Student: The target is phosphoglycerate kinase from Leuconostoc, possibly a single domain: MGLDMYLQTENKQTGKEVIIHSWRKANQIRDWFVRRFNLDPDDQLKIAITRDDLDALTSDIEKVLASHALALELLPTASGFFFGSTDYDGCYFEELRDTRNFLKKEFAYNSDIEHLYYTEWW

The starting minibinder is: SSEAELRQMQAYWLEDFADFQVGLGVFMANMRRYLADPGSFSPEQRYKLMKTRENLIRQSNKLQIVRAEIIRRAQ

This is the structural model for those sequences.
Amino acid sequence: MGLDMYLQTENKQTGKEVIIHSWRKANQIRDWFVRRFNLDPDDQLKIAITRDDLDALTSDIEKVLASHALALELLPTASGFFFGSTDYDGCYFEELRDTRNFLKKEFAYNSDIEHLYYTEWW
Amino acid sequence: SSEAELRQMQAYWLEDFADFQVGLGVFMANMRRYLADPGSFSPEQRYKLMKTRENLIRQSNKLQIVRAEIIRRAQ
Repeated sequence: MGLDMYLQTENKQTGKEVIIHSWRKANQIRDWFVRRFNLDPDDQLKIAITRDDLDALTSDIEKVLASHALALELLPTASGFFFGSTDYDGCYFEELRDTRNFLKKEFAYNSDIEHLYYTEWW
Repeated sequence: SSEAELRQMQAYWLEDFADFQVGLGVFMANMRRYLADPGSFSPEQRYKLMKTRENLIRQSNKLQIVRAEIIRRAQ
């Protein structure tokens, strides 16, 4: 089954939960969370995260986009029947650019985001 | 357009169903081996087998939910 992935937040004023970013089969992004939080990759992940966590992800993405040779070291793909391609191809790097653009533009300018969650459905 | 979005949902569903069928096949082969000789499986292998079963059940449910939504939108 296809891996669907979400970055969610709770609005402090309303208490409402909102999906602010989504991925499909971005297994290198999922694996980054697995490694950072020392999780079981076979689990359905639901993780409370912080802005510092996303800043660290942004830093790793920027290093790989600046030097693609770092992809295997910093943002390795994760294999599985359900997680999509493990190739380091145009789609892999396009996913990183999209993630970086969200994190550096939309997310960075919203200082009220404090109740962050990474969730997935697969 | 809503038609383009629906076609994309259908294409993704078919891709995911094919991946599910492969995973189910591998699981069934390993389950048959386990039932024939349980002692040949380590604790780690038994954990992986049970976890794969749980994940396949969840994925089957997700496939059903998504297909129902595709059908609903096509009406």

All structures and binding changes here are computed predictions, not measurements.

In which direction does Y12N+T52R shift affinity?

Tutor: Upward; predicted affinity rises, and this variant becomes the reference. On binder helix 1, Asn12 rests against target Arg24 as tyrosine did, and Phe20 gains contact with target Phe82. On helix 2, Arg52 reaches target Phe81, where threonine had no steady partner. The added packing may help, but neither mutation can be credited alone.

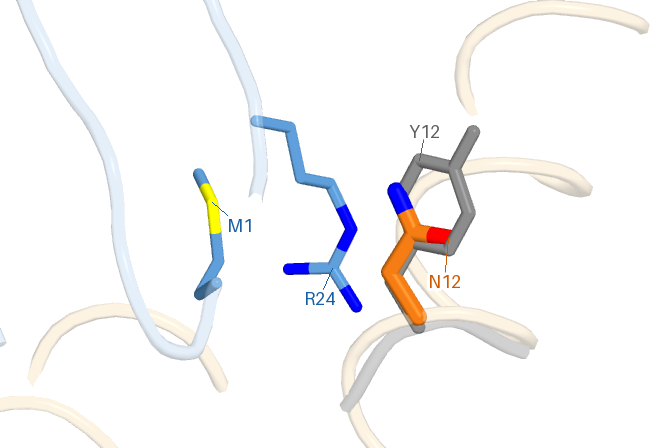
Y12N near target Met1 and Arg24, with the old side chain gray, the new one orange and target residues blue. Dashes in these pictures mark polar contacts in a single prediction; the text goes by what most predictions agree on, which may be fewer bonds.

Student: Does Q59M damage binding?

Tutor: It doesn't; predicted binding improves, making this the reference. Met59 on binder helix 2 keeps glutamine's contacts with target Phe82 and Trp122 and adds Gly2, although binder Lys51 loses its packing against target Asp43. A flexible, nonpolar side chain plausibly suits those aromatic neighbours better.

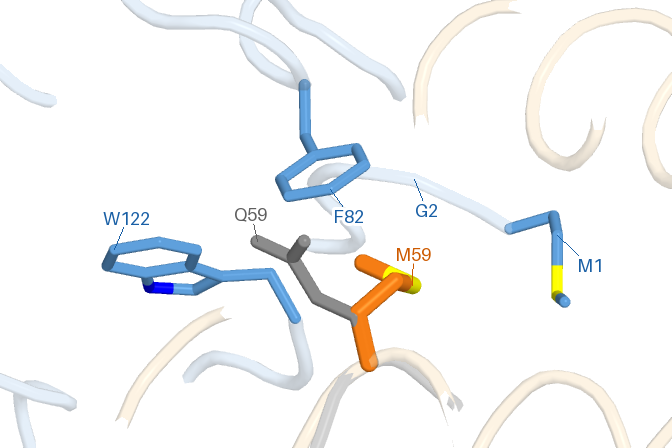
Q59M beside target Met1, Gly2, Phe82 and Trp122.

Student: How does F17K+G23A bind compared with the reference?

Tutor: More tightly, by prediction, so both mutations carry forward. Binder position 17 has no steady target contact either way. Gly23 on helix 1 only grazed target Phe81, whereas alanine nestles against Phe81 and Phe82. Binder Asp16 also gains a hydrogen bond to the target's Met1 backbone. Alanine may fill a small gap and steady the helix, though its effect isn't isolated.

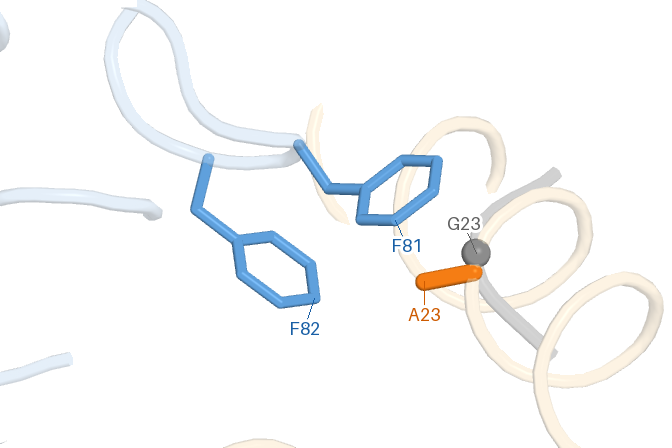
G23A beside target Phe81 and Phe82.

Student: Would A23Y be expected to raise or lower binding?

Tutor: Lower it, with a large predicted drop. Tyrosine keeps target Phe81 but loses Phe82, suggesting the ring is too bulky here. Binder Tyr47 also loses its hydrogen bond to target Asp40, and binder Met59 its contact with target Gly2.

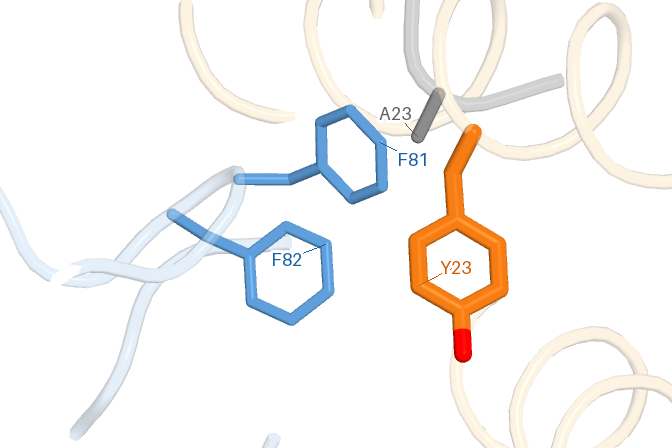
A23Y beside target Phe81 and Phe82.

Student: Should D16V+K51H be avoided?

Tutor: Yes, predicted binding drops steeply. Binder Asp16 formed salt bridges with target Arg24 and Lys25 and hydrogen bonds to the Met1 and Gly2 backbone, while binder Lys51 paired with target Asp43. Losing those charges may be responsible, but the variant can't be placed reliably, so its contacts are unknown.

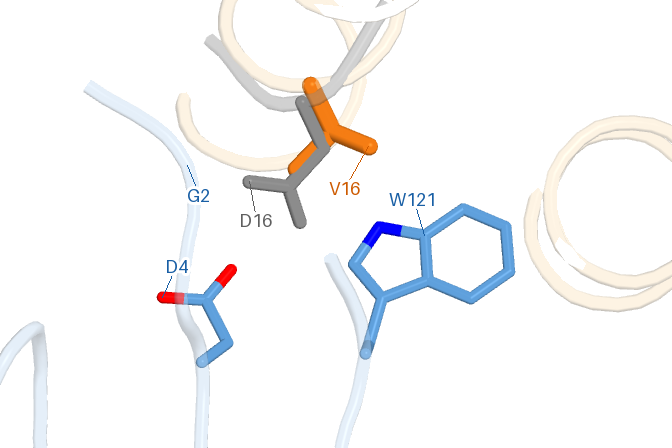
D16V, with the old binder laid onto the new pose, near target Gly2, Asp4 and Trp121.

Student: How does M59Q affect the bound state?

Tutor: It is destabilised in the model. Glutamine still touches target Phe82 and Trp122, and trades packing against Gly2 for a backbone hydrogen bond. Binder Asp16 loses its bond to target Met1. This reversal again suggests that nonpolar packing serves better here.

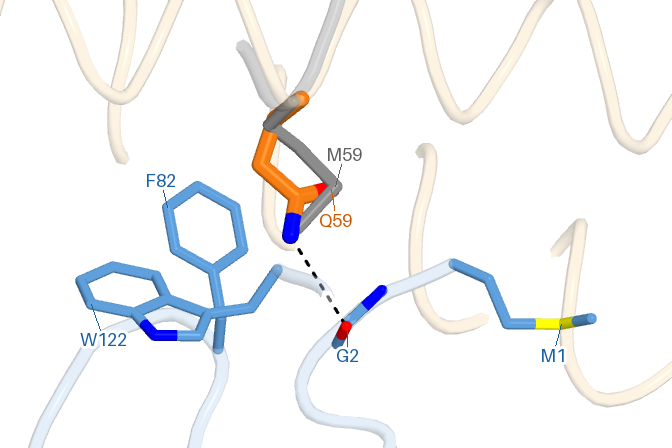
M59Q beside target Met1, Gly2, Phe82 and Trp122.

Student: Which way does N12R+A23G move affinity?

Tutor: Downward; predicted affinity falls sharply. Binder Arg12 still touches target Arg24 but brings like charges together, and binder Glu15 loses its bridge to that arginine. Gly23 gives up nearly all of alanine's contact with the target phenylalanines. Either could hurt.

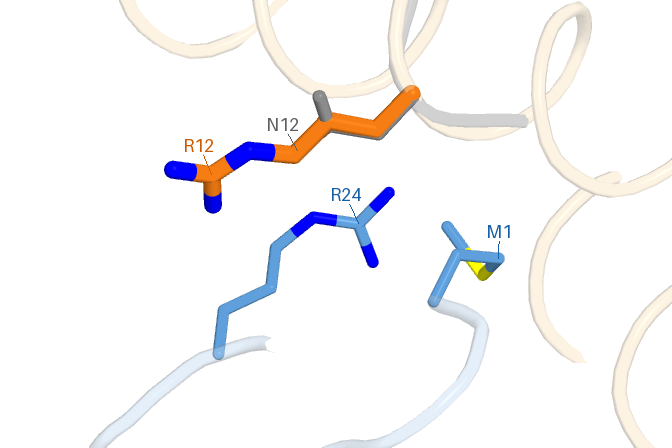
N12R near target Met1 and Arg24.

Student: Does E15Q+I65S harm binding?

Tutor: It does; predicted binding suffers. Neutral Gln15 loses the salt bridges to target Arg24 and Lys25, and small, polar Ser65 loses isoleucine's contact with target Trp121. The two costs can't be separated.

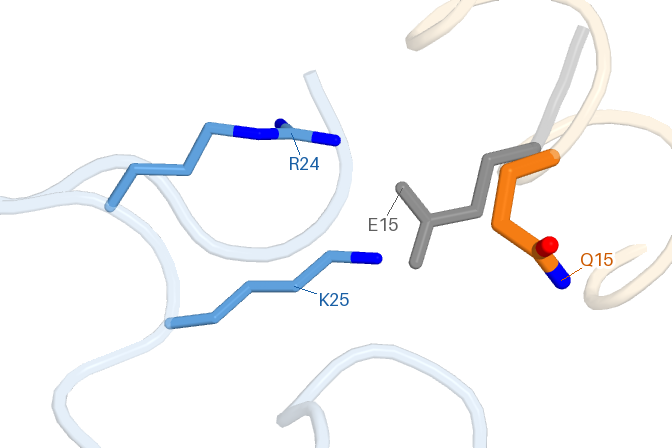
E15Q near target Arg24 and Lys25.

Student: How does M9I+A23K compare with the reference?

Tutor: It is predicted to bind far more weakly, and no trustworthy pose emerges. Binder Met9 only brushed target Met1, while binder Ala23 sat against target Phe81 and Phe82. A long, charged lysine probably fits poorly there, though Ile9 may contribute.

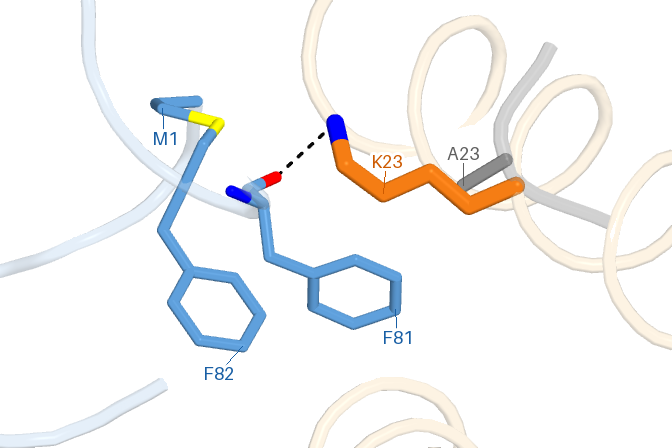
A23K near target Met1, Phe81 and Phe82.

Student: Would N12E+A23L raise or lower binding?

Tutor: Lower it greatly, the model predicts. Binder Glu12 gains a salt bridge to target Arg24, but binder Glu15 loses its bridges to target Arg24 and Lys25. Leu23, like tyrosine, keeps target Phe81 and loses Phe82, suggesting that size matters even for a nonpolar residue.

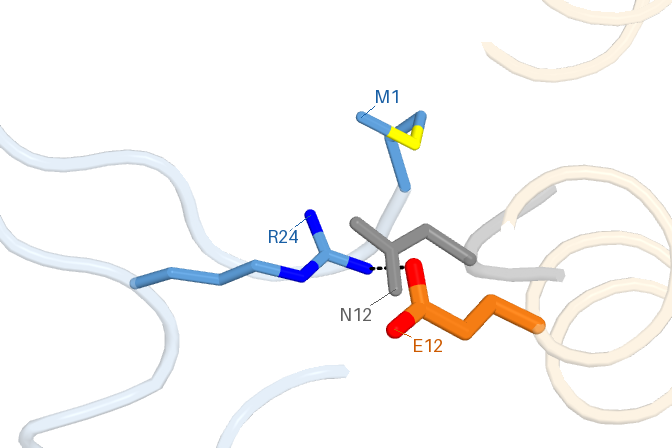
N12E near target Met1 and Arg24.

Student: Is N12W+R58W one to avoid?

Tutor: Yes, computed binding drops heavily. Binder Trp12 touches target Met1 as well as Arg24. On helix 2, Trp58 leans on target Trp121 but forfeits arginine's hydrogen bonds to Gln44 and the Trp122 backbone. The new packing may not repay those polar bonds.

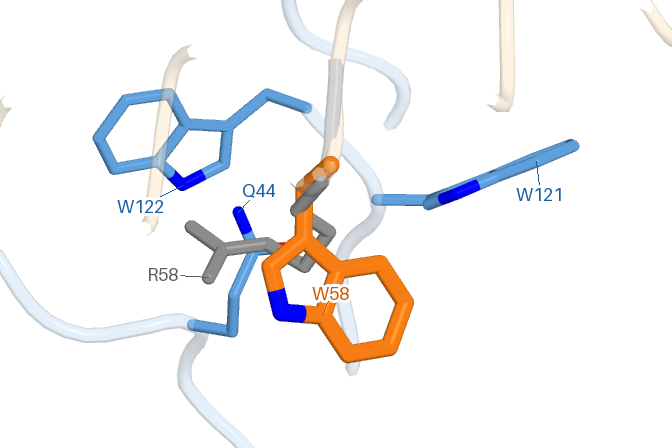
R58W near target Gln44, Trp121 and Trp122.

Student: What does F20T+K62V do to the bound state?

Tutor: It is strongly destabilised in the prediction, leaving the pose uncertain. Binder Phe20 lay against target Phe82. Binder Lys62 paired with target Asp4 and hydrogen-bonded to the backbone of Met1, Gly2 and Trp121, which valine's side chain cannot do. Either loss could matter.

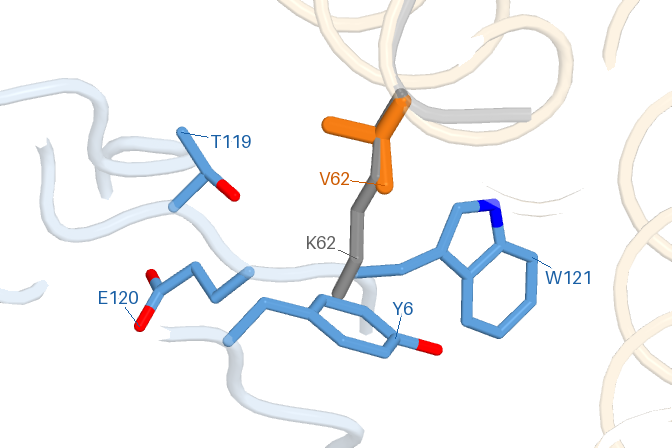
K62V, with the old binder laid onto the new pose, near target Tyr6, Thr119, Glu120 and Trp121.

Student: In which direction does Y47R+R58D shift affinity?

Tutor: Downward, by a wide predicted margin. Arg47 on binder helix 2 loses tyrosine's hydrogen bond and packing with target Asp40. Short Asp58 scarcely reaches target Gln44 and Trp122, and its negative charge may be unwelcome near the target's acidic loop.

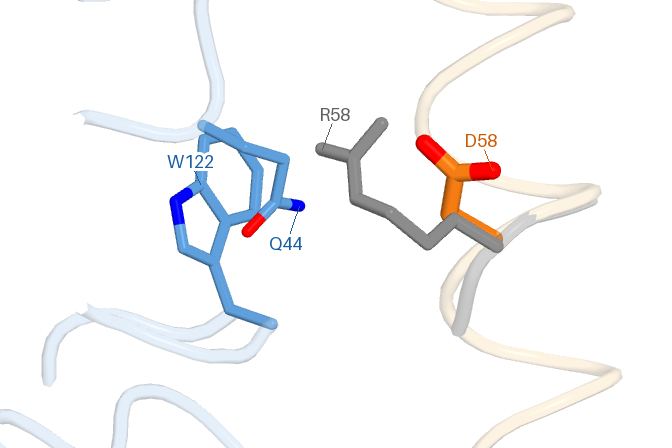
R58D near target Gln44 and Trp122.

Student: Does N12Y+M59S damage binding?

Tutor: It does; modelled binding weakens. Binder Tyr12 keeps the contact with target Arg24. Ser59 touches target Met1 and Phe82 and bonds to the Trp122 backbone, but loses methionine's packing against Gly2 and Trp122. That fits a nonpolar preference at 59, without ruling out an effect from Tyr12.

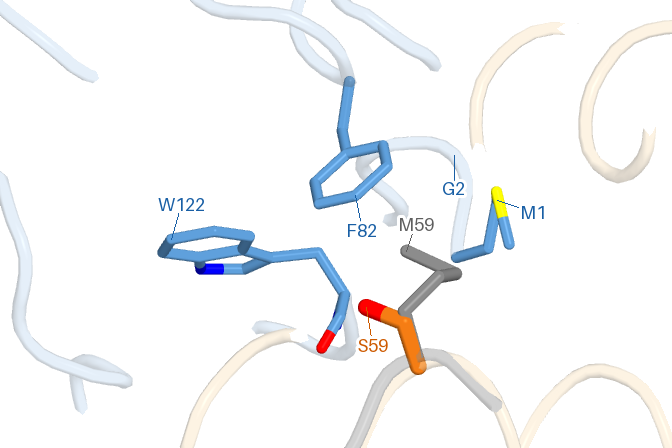
M59S beside target Met1, Gly2, Phe82 and Trp122.

Student: How does K62R bind relative to the reference?

Tutor: Far more weakly, by prediction. Arginine keeps the salt bridge to target Asp4 and the bond to Trp121, but loses the backbone bonds to Met1 and Gly2 and comes close to positively charged Arg24. The site seems to need lysine's compact tip as well as its charge.

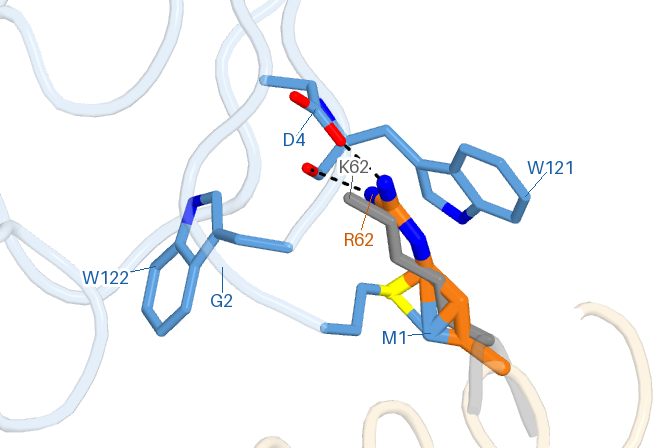
K62R among target Met1, Gly2, Asp4, Trp121 and Trp122.

Student: Would you expect N55K to raise or lower binding?

Tutor: Lower it; the expected loss is large. On binder helix 2, lysine replaces asparagine's hydrogen bond to the target's Asp42 backbone with a salt bridge to that residue. Meanwhile, binder Asp16 and Arg58 lose hydrogen bonds to target Met1 and Gln44, respectively, and binder Ala23 parts from target Phe82. The longer side chain may disturb how the binder sits.

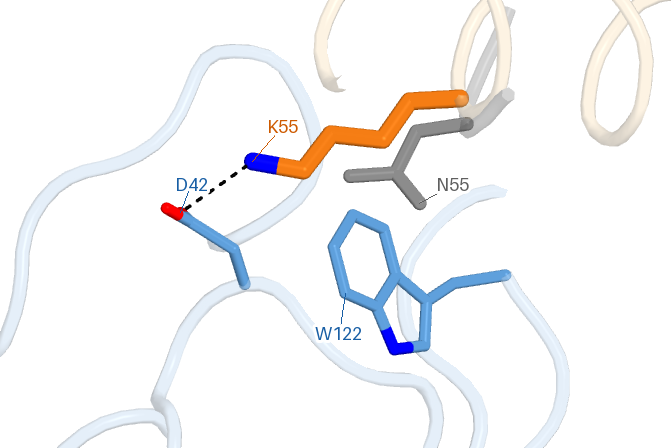
N55K near target Asp42 and Trp122.

Student: Should D16H+D19A be avoided?

Tutor: Yes, predicted binding falls steeply, with no dependable pose. Both binder aspartates paired with target Lys25, and Asp16 also held target Arg24, Met1 and Gly2. Removing these acids plausibly unmoors helix 1.

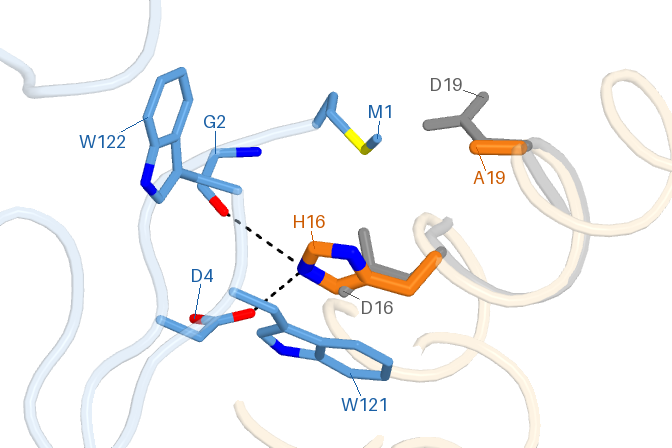
D16H+D19A, with the old binder laid onto the new pose, near target Met1, Gly2, Asp4, Trp121 and Trp122.

Student: Which design comes out best overall?

Tutor: The one carrying Y12N+F17K+G23A+T52R+Q59M. It is predicted to bind far better than the start, with a confidently modelled interface.

Its sequence is: SSEAELRQMQANWLEDKADFQVALGVFMANMRRYLADPGSFSPEQRYKLMKRRENLIRMSNKLQIVRAEIIRRAQ

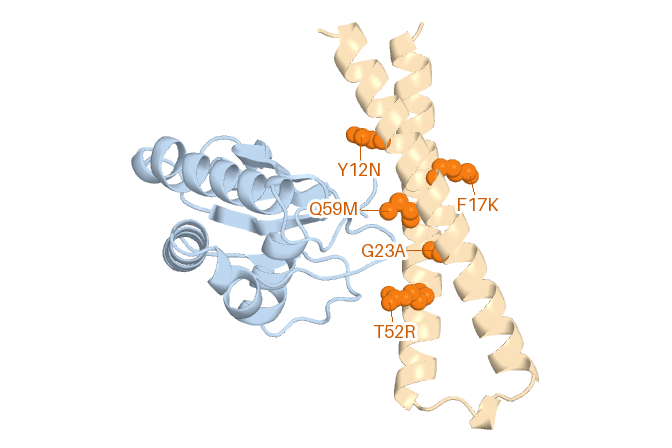
The final complex, with the target pale blue, the binder pale orange and side chains that differ from the start as orange spheres.

Student: What does this target want from a binder?

Tutor: On binder helix 1, the predictions favor acids at 15, 16 and 19 facing target Arg24 and Lys25, with Phe20 and a small Ala23 against the target's Phe81 and Phe82 patch. On helix 2, the clearest preferences are nonpolar Met59 against target Phe82 and Trp122, Asn55 bonding to the target's Asp42 backbone, and Lys62 joining target Asp4 and nearby backbone. Paired mutations suggest also keeping binder Tyr47, Lys51 and Arg58 for polar contacts along the target's acidic loop, and Ile65 for packing against target Trp121.

The predictions argue against bulk at 23, polar residues at 59, and stripping the acids from helix 1. They also discourage arginine at 62 and lysine at 55, where a salt bridge does not appear to make up for lost backbone hydrogen bonds.